A nanobody against a Flavobacterium ASCH domain

The surface this nanobody covers on the ASCH domain-containing protein from Flavobacterium is a hydrophobic patch between strands and a helix, bordered by a loop and several polar and charged side chains. All structures and outcomes here are computed, with each effect judged from a predicted interface and none measured at the bench.

Target sequence: MLLTFSKQKFEDLIKKNIKQHTIRADKTNRWKAGNSIQFWNGNPRNTRGKMKPYQFGNAIVDRVLPIEIYPNENKIIVENFTYEKENLDYIAVNDGFDNWEEMKTFFTENFTGKLIIWKDCSWL

Starting nanobody: QVQLVESGGGSVQAGGSLRLSCAASGRTSIIKGMAWFRQAPGKERENVAVILLSDGRTYYAESVKGRFTISRDNAKNTVYLQMNSLKPEDTAVYYCAAGINPKSGFAPSFIYRYWGQGTQVTVSS

Folding the sequences together gives this model.
């Protein structure tokens, strides 16, 4: 299964093991523990543009956890556990943001989806 | 396939010391970092200390810096939390946690794959 990232910083942070998860809508529940992951810079189905998409690594899905993000309440819920205050910054950094304030610029309204955690990375 | 067993909890007067231990067994080669978390009644679980097993770097919550020390036994898959100058606000259940891909610094509890059962620490005034 493909994970595509539009920003170079996410590839760098994934390779440095600073970004350890990603958040996706996954409305059809496609992501399962044990699934193979391909890490892509850019969308391989979108070949128009200045840069060609490329695969930069592989991994295995370790866990897929339900997540709800409430930016205006400064609250995140993962598997029925509520996270607030400094734990919001920890989640943001592990998702590849500088802090919770930056993460809120990407999640500007209430969001429900999946937290995808990977293991066994290998780089191309 | 990793088991964590905590020990060393108990009751102590304010200003006292306790040493918590966490022994890892099973498929311990996949563990790359270990942490201590704590949870007081009515509060969210908080990360207290982290140790990266690759290079021994450590990280502490501001509330415990200078009082608590996380360390490990290089010959064993055991980490310790030395708790000095204990305060009533340190009263909590303390959990050992282990991760297969821990990062530098603190991480949310769901990043850690393996958990101990917890050990109660009670600090009376």
């Amino acid at each position: 299964m493909l994970l595509t990232f539009s920003k170079q910083k996410f590839e760098d942070l994934i390779k440095k093991n600073i970004k350890q998860h990603t958040i996706r809508a996954d409305k059809t529940n496609r992501w399962k523990a044990g699934n193979s992951i391909q890490f892509w810079n850019g969308n391989p189905r979108n070949t128009r543009g200045k840069m060609k998409p490329y695969q930069f690594g592989n991994a295995i899905v370790d866990r897929v956890l339900p997540i709800e993000i409430y930016p205006n309440e400064n609250k995140i819920i993962v598997e029925n556990f509520t996270y607030e205050k400094e734990n919001l910054d920890y989640i943001a950094v592990n998702d590849g943001f500088d802090n919770w304030e930056e993460m809120k610029t990407f999640f500007t309204e209430n969001f429900t989806g999946k937290l995808i955690i990977w293991k066994d990375c290998s780089w191309l | 396939q990793v088991q964590l067993v905590e020990s060393g909890g108990g009751s102590v007067q304010a200003g006292g010391s306790l040493r918590l231990s966490c022994a890892a067994s099973g498929r311990t080669s996949i563990i790359k970092g270990m942490a201590w978390f704590r949870q007081a009644p009515g509060k969210e679980r908080e990360n207290v200390a982290v140790i990266l097993l690759s290079d021994g770097r450590t990280y502490y919550a501001e509330s415990v810096k200078g009082r608590f020390t996380i360390s490990r036994d290089n010959a064993k898959n055991t980490v310790y939390l030395q708790m000095n100058s204990l305060k009533p606000e340190d009263t909590a259940v303390y959990y050992c946690a282990a991760g297969i891909n821990p990062k530098s610094g603190f991480a949310p509890s769901f990043i850690y794959r393996y958990w101990g059962q917890g050990t109660q620490v009670t600090v009376s005034s």

Numbering runs sequentially along each chain, not by an antibody scheme. At the start, CDR3 makes most of the contacts. Its F110 sits among target L65, V78, Y83, I91 and L115, its F106 and P108 lie against target Y90 on the helix, and its R113 forms a salt bridge with target D62. In the framework, E44 hydrogen-bonds to target N87.

The first candidate, A107→L in CDR3, is a better predicted binder and becomes the running best. Alanine only grazes target Y90 and N94, and leucine adds just a brush with target Q20. However, binder P108 now reaches target N94 and binder F110 reaches target H21, so the larger side chain may help seat its neighbours.

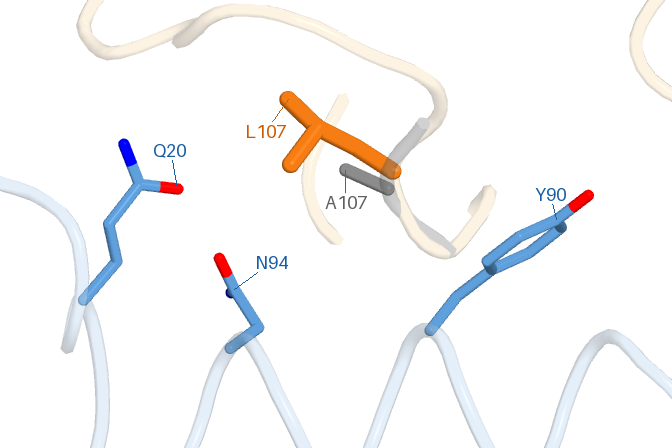
A107→L beside target Q20, Y90 and N94, with the old side chain gray, the new one orange and target residues blue. Here and below, any dashes link polar atoms that lie close in one sampled model; the text follows the consensus of the predictions, so the two can differ.

Next come I100→T and S104→G in CDR3, which together are expected to enhance affinity and are carried forward. Isoleucine's contact with target K119 goes, and neither new residue touches the target steadily. The contacts do not explain the gain.

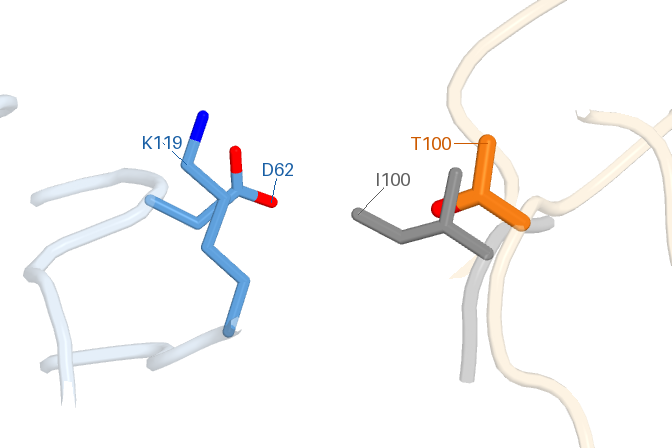
I100→T with target D62 and K119.

Combining K103→F with P108→L gives a much poorer predicted binder. Lysine hydrogen-bonds to target N94 and the I18 backbone, which phenylalanine, resting on target I18 and V93, cannot do. Leucine reaches target Y83 and N87 but leaves N94, and the nanobody shifts, losing its E44 hydrogen bonds. Either replacement could be responsible.

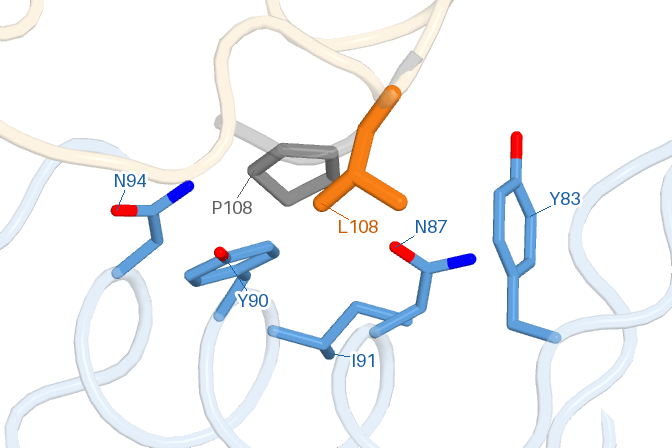
P108→L among target Y83, N87, Y90, I91 and N94.

N101→S with Y112→N is expected to reduce affinity sharply. In the running best, N101 hydrogen-bonds to target N17 and, through its backbone, Q20, while Y112 only skims target R63. Serine may be too short to reach, but the candidate cannot be placed reliably enough to tell.

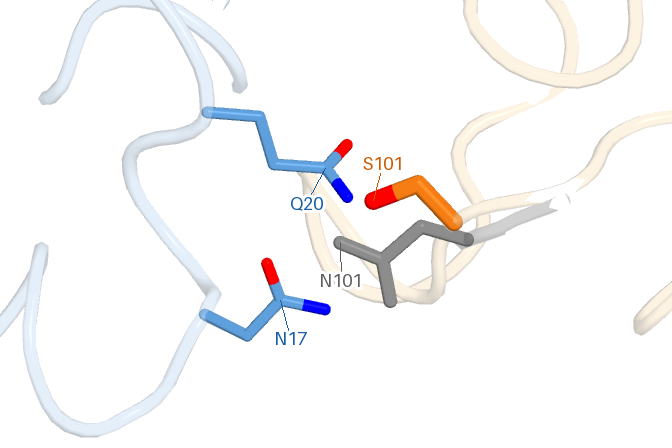
N101→S near target N17 and Q20, overlaid on the earlier design's pose.

The pair K103→R and F106→Y makes a far poorer predicted binder. Tyrosine keeps the contact with target Y90, but arginine lies against target V93 without lysine's hydrogen bonds. The nanobody moves, and new bonds from its T100 and N101 apparently do not make up for those lost from its K103 and E44.

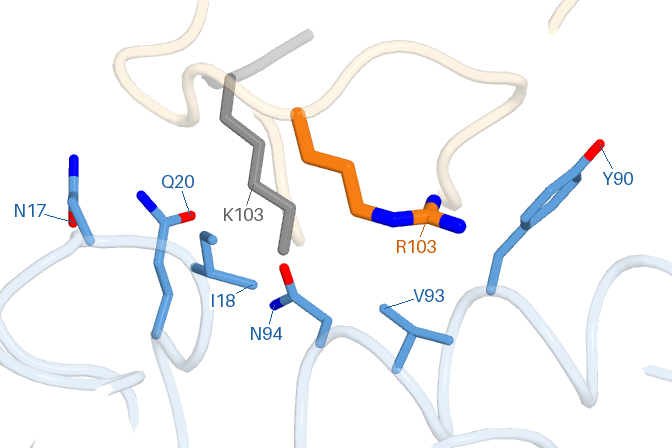
K103→R with target N17, I18, Q20, Y90, V93 and N94.

When F106→Y comes with P108→S, a large reduction in affinity is expected. Both original residues rest on target Y90, and proline also meets target I91 and N94. No dependable arrangement emerges, perhaps because serine offers neither proline's nonpolar ring nor its backbone restraint, although the tyrosine may contribute.

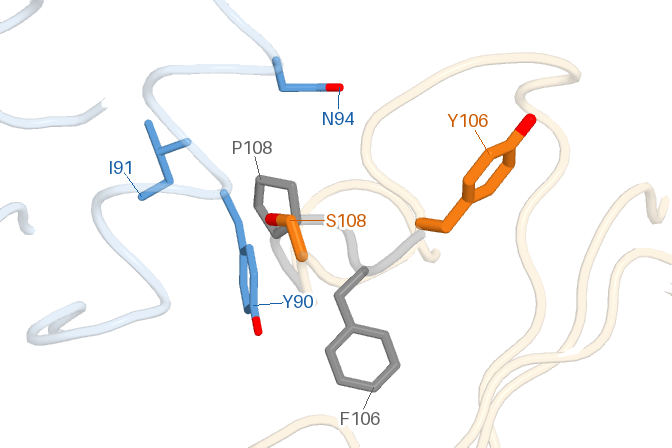
P108→S and F106→Y against target Y90, I91 and N94, superimposed on the earlier design's pose.

S109→E alone gives a much poorer predicted binder. Serine hydrogen-bonds to target Y83, and with glutamate the nanobody's position becomes uncertain. A longer, charged side chain probably fits badly at this aromatic edge of the patch.

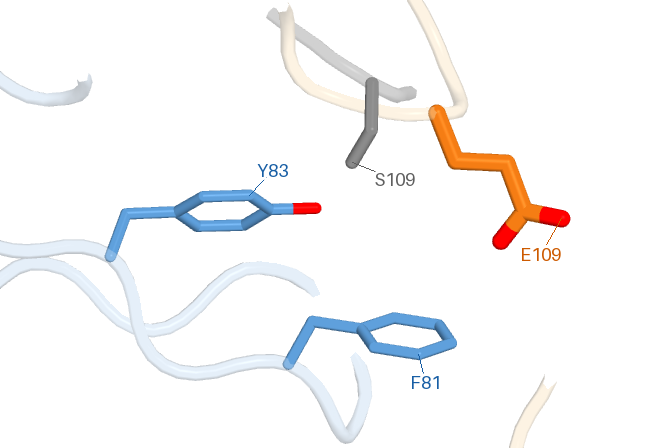
S109→E beside target F81 and Y83.

Together, F106→A and F110→G are expected to reduce affinity greatly. They remove one ring from beside target Y90 and another from the hydrophobic patch, leaving no trustworthy model of the complex. Emptying the patch is the likelier cause, though the pair does not isolate it.

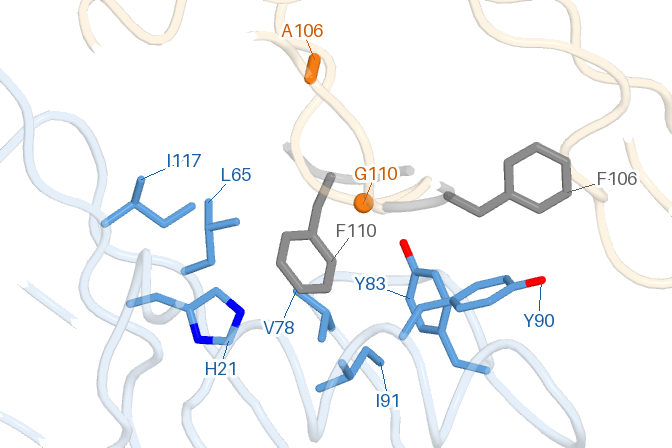
F110→G and F106→A with target H21, L65, V78, Y83, Y90, I91 and I117, set on the earlier design's pose.

With I111→L, the candidate is a far poorer predicted binder. Isoleucine touches target N94 while its backbone hydrogen-bonds to target R63. Leucine lies against target Y90 and N94 without that bond, and the nanobody repositions, its E44 trading hydrogen bonds for contact with target F81. Moving a side-chain branch seems enough to change how the loop sits.

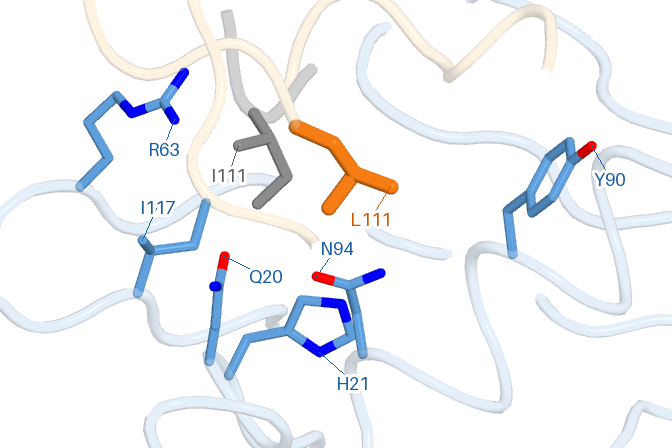
I111→L among target Q20, H21, R63, Y90, N94 and I117.

Pairing I111→L with the reversion L107→A is expected to reduce affinity substantially. Both new side chains rest on target Y90, but the backbone bond to target R63 and the binder's E44 hydrogen bonds are again missing. Less bulk at binder position 107 apparently does not accommodate L111.

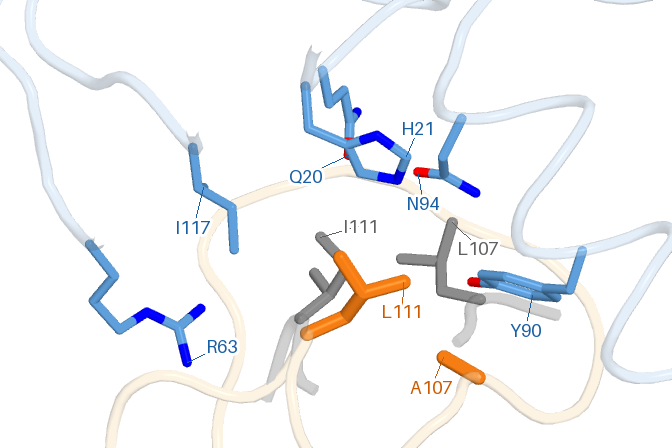
I111→L and L107→A near target Q20, R63, Y90 and N94.

I111→L with F106→A is a better predicted binder, and both enter the running best. Alanine still touches target Y90, and leucine meets target Y90 and N94. The nanobody shifts, giving up its E44 hydrogen bonds, while its T100 bonds to target Q20 and, through its backbone, N17. Since I111→L alone fares so badly, F106→A makes the difference in this setting, possibly by relieving crowding around target Y90.

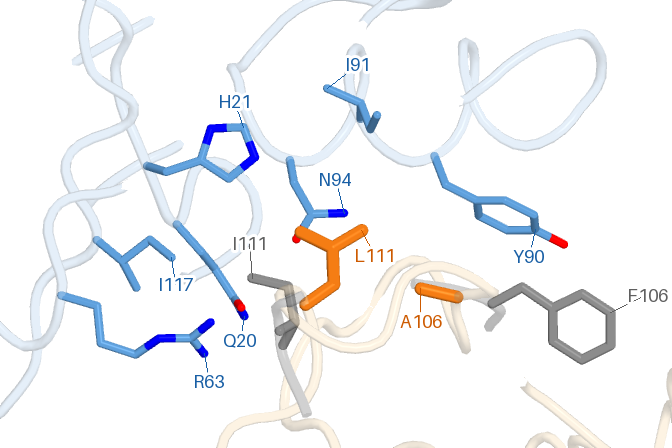
I111→L and F106→A near target Q20, R63, Y90, I91 and N94.

On this background, T100→S plus P108→V is expected to reduce affinity markedly. Serine keeps the backbone bond to target N17 but loses the bond to Q20. Valine exchanges target Y90 for I91, and binder L107 comes away from target E86 and N87. Either replacement may matter.

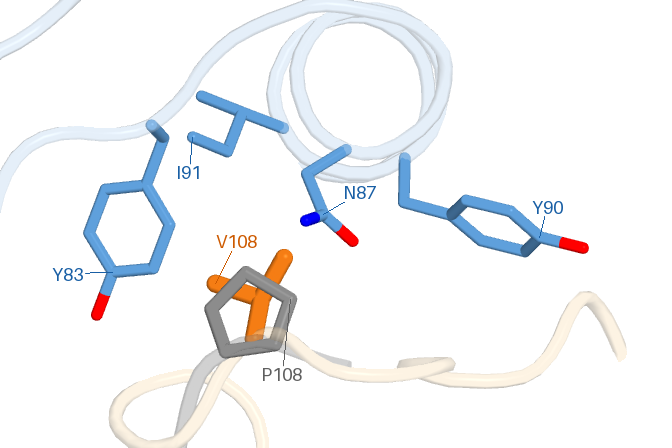
P108→V with target Y83, N87, Y90 and I91.

The candidate carrying L107→Y and P108→Y is a much poorer predicted binder. Leucine and proline both lie against target N87 and Y90, and their replacement leaves the complex ill defined. Two aromatic rings may be too bulky for this close approach to the helix.

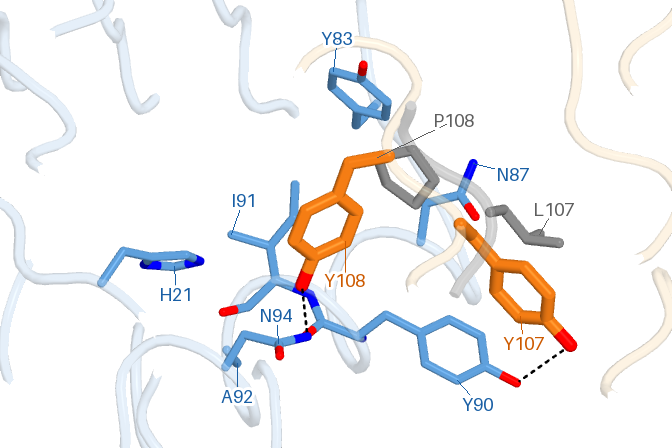
P108→Y and L107→Y near target Y83, N87, Y90, I91 and N94.

For N101→T with F110→W, a steep reduction in affinity is expected. In the running best, asparagine hydrogen-bonds to target N94 and the I18 backbone, and phenylalanine fills the hydrophobic patch. Threonine may fall short or tryptophan may be too large, but without a reliable placement neither can be singled out.

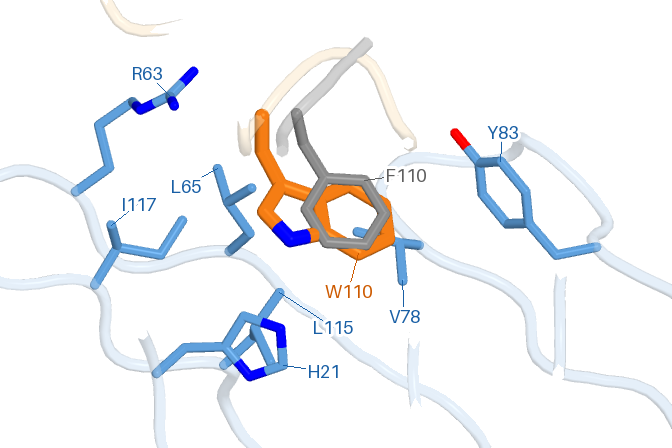
F110→W among target H21, R63, L65, V78, Y83, L115 and I117.

P102→A by itself yields a far poorer predicted binder. Proline rests on target N17 and I18, whereas alanine makes no lasting contact, and binder N101 also stops packing against target I18. The ring probably supplies both contact surface and loop shape.

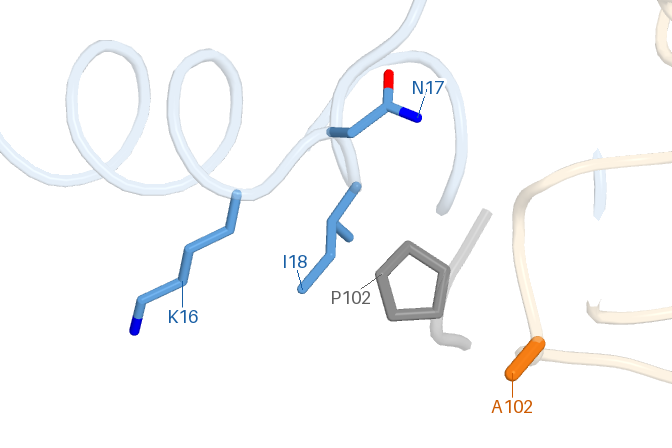
P102→A beside target K16, N17 and I18.

K32→Y in CDR1 and G105→F in CDR3 are together expected to enhance affinity, and both are kept. Phenylalanine lies against target Y90, which glycine hardly reaches, while binder A106 lets go of it. Binder position 32 has no steady contact before or after. The new ring is a plausible explanation, but an indirect effect of binder Y32 remains possible.

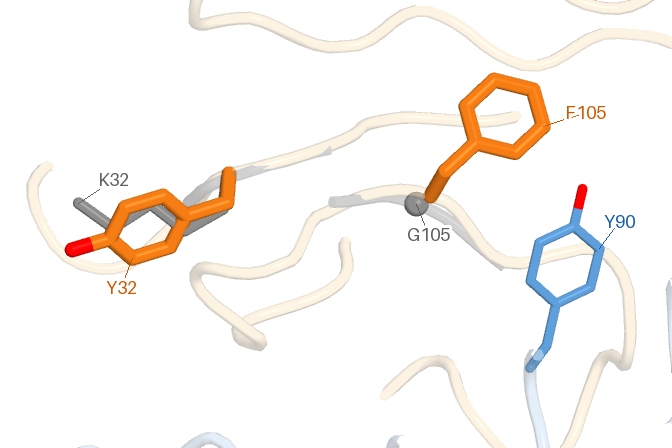
G105→F and K32→Y with target Y90.

N101→Y with K103→R makes a much poorer predicted binder. Arginine keeps lysine's contacts with target I18 and V93, but tyrosine merely brushes target Q20 and N94. Asparagine's hydrogen bonds vanish, as does binder T100's backbone bond to target N17, which suggests, without proving, that the tyrosine is the problem.

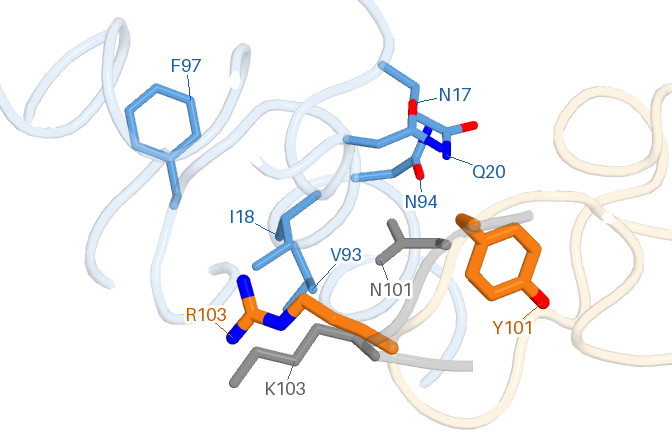
N101→Y and K103→R with target N17, I18, Q20, V93, N94 and F97.

The best design overall carries K32→Y, I100→T, S104→G, G105→F, F106→A, A107→L and I111→L. It is a far better predicted binder than the start, with a confidently modelled interface.

Final nanobody: QVQLVESGGGSVQAGGSLRLSCAASGRTSIIYGMAWFRQAPGKERENVAVILLSDGRTYYAESVKGRFTISRDNAKNTVYLQMNSLKPEDTAVYYCAAGTNPKGFALPSFLYRYWGQGTQVTVSS

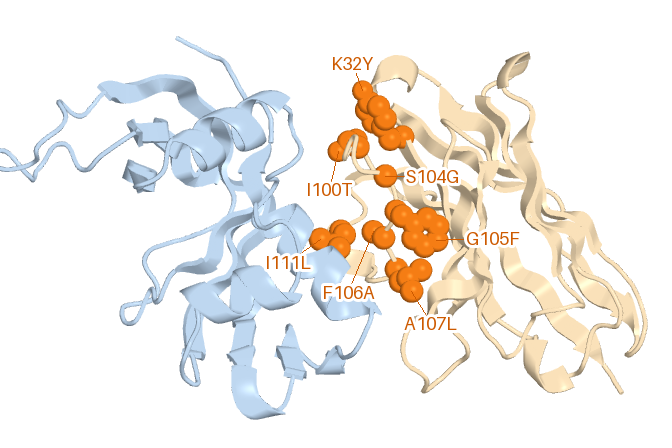
The final complex, with the target pale blue, the binder pale orange and side chains that differ from the start as orange spheres.

For this target, the predictions favor a CDR3 with phenylalanine at 110 in the hydrophobic patch, proline at 108 against the helix, and nonpolar F105, L107 and L111 around target Y90, with L111 favored only alongside alanine at 106. Along the target's N17, I18 and Q20, they favor the binder's hydrogen-bonding T100 and N101 followed by P102 and K103. Binder R113 keeps its salt bridge with target D62, though it is never varied. The predictions argue most directly against glutamate at binder position 109 and alanine at 102. Every candidate replacing binder N101, K103, P108 or F110 also fares far worse, although always with a second replacement present.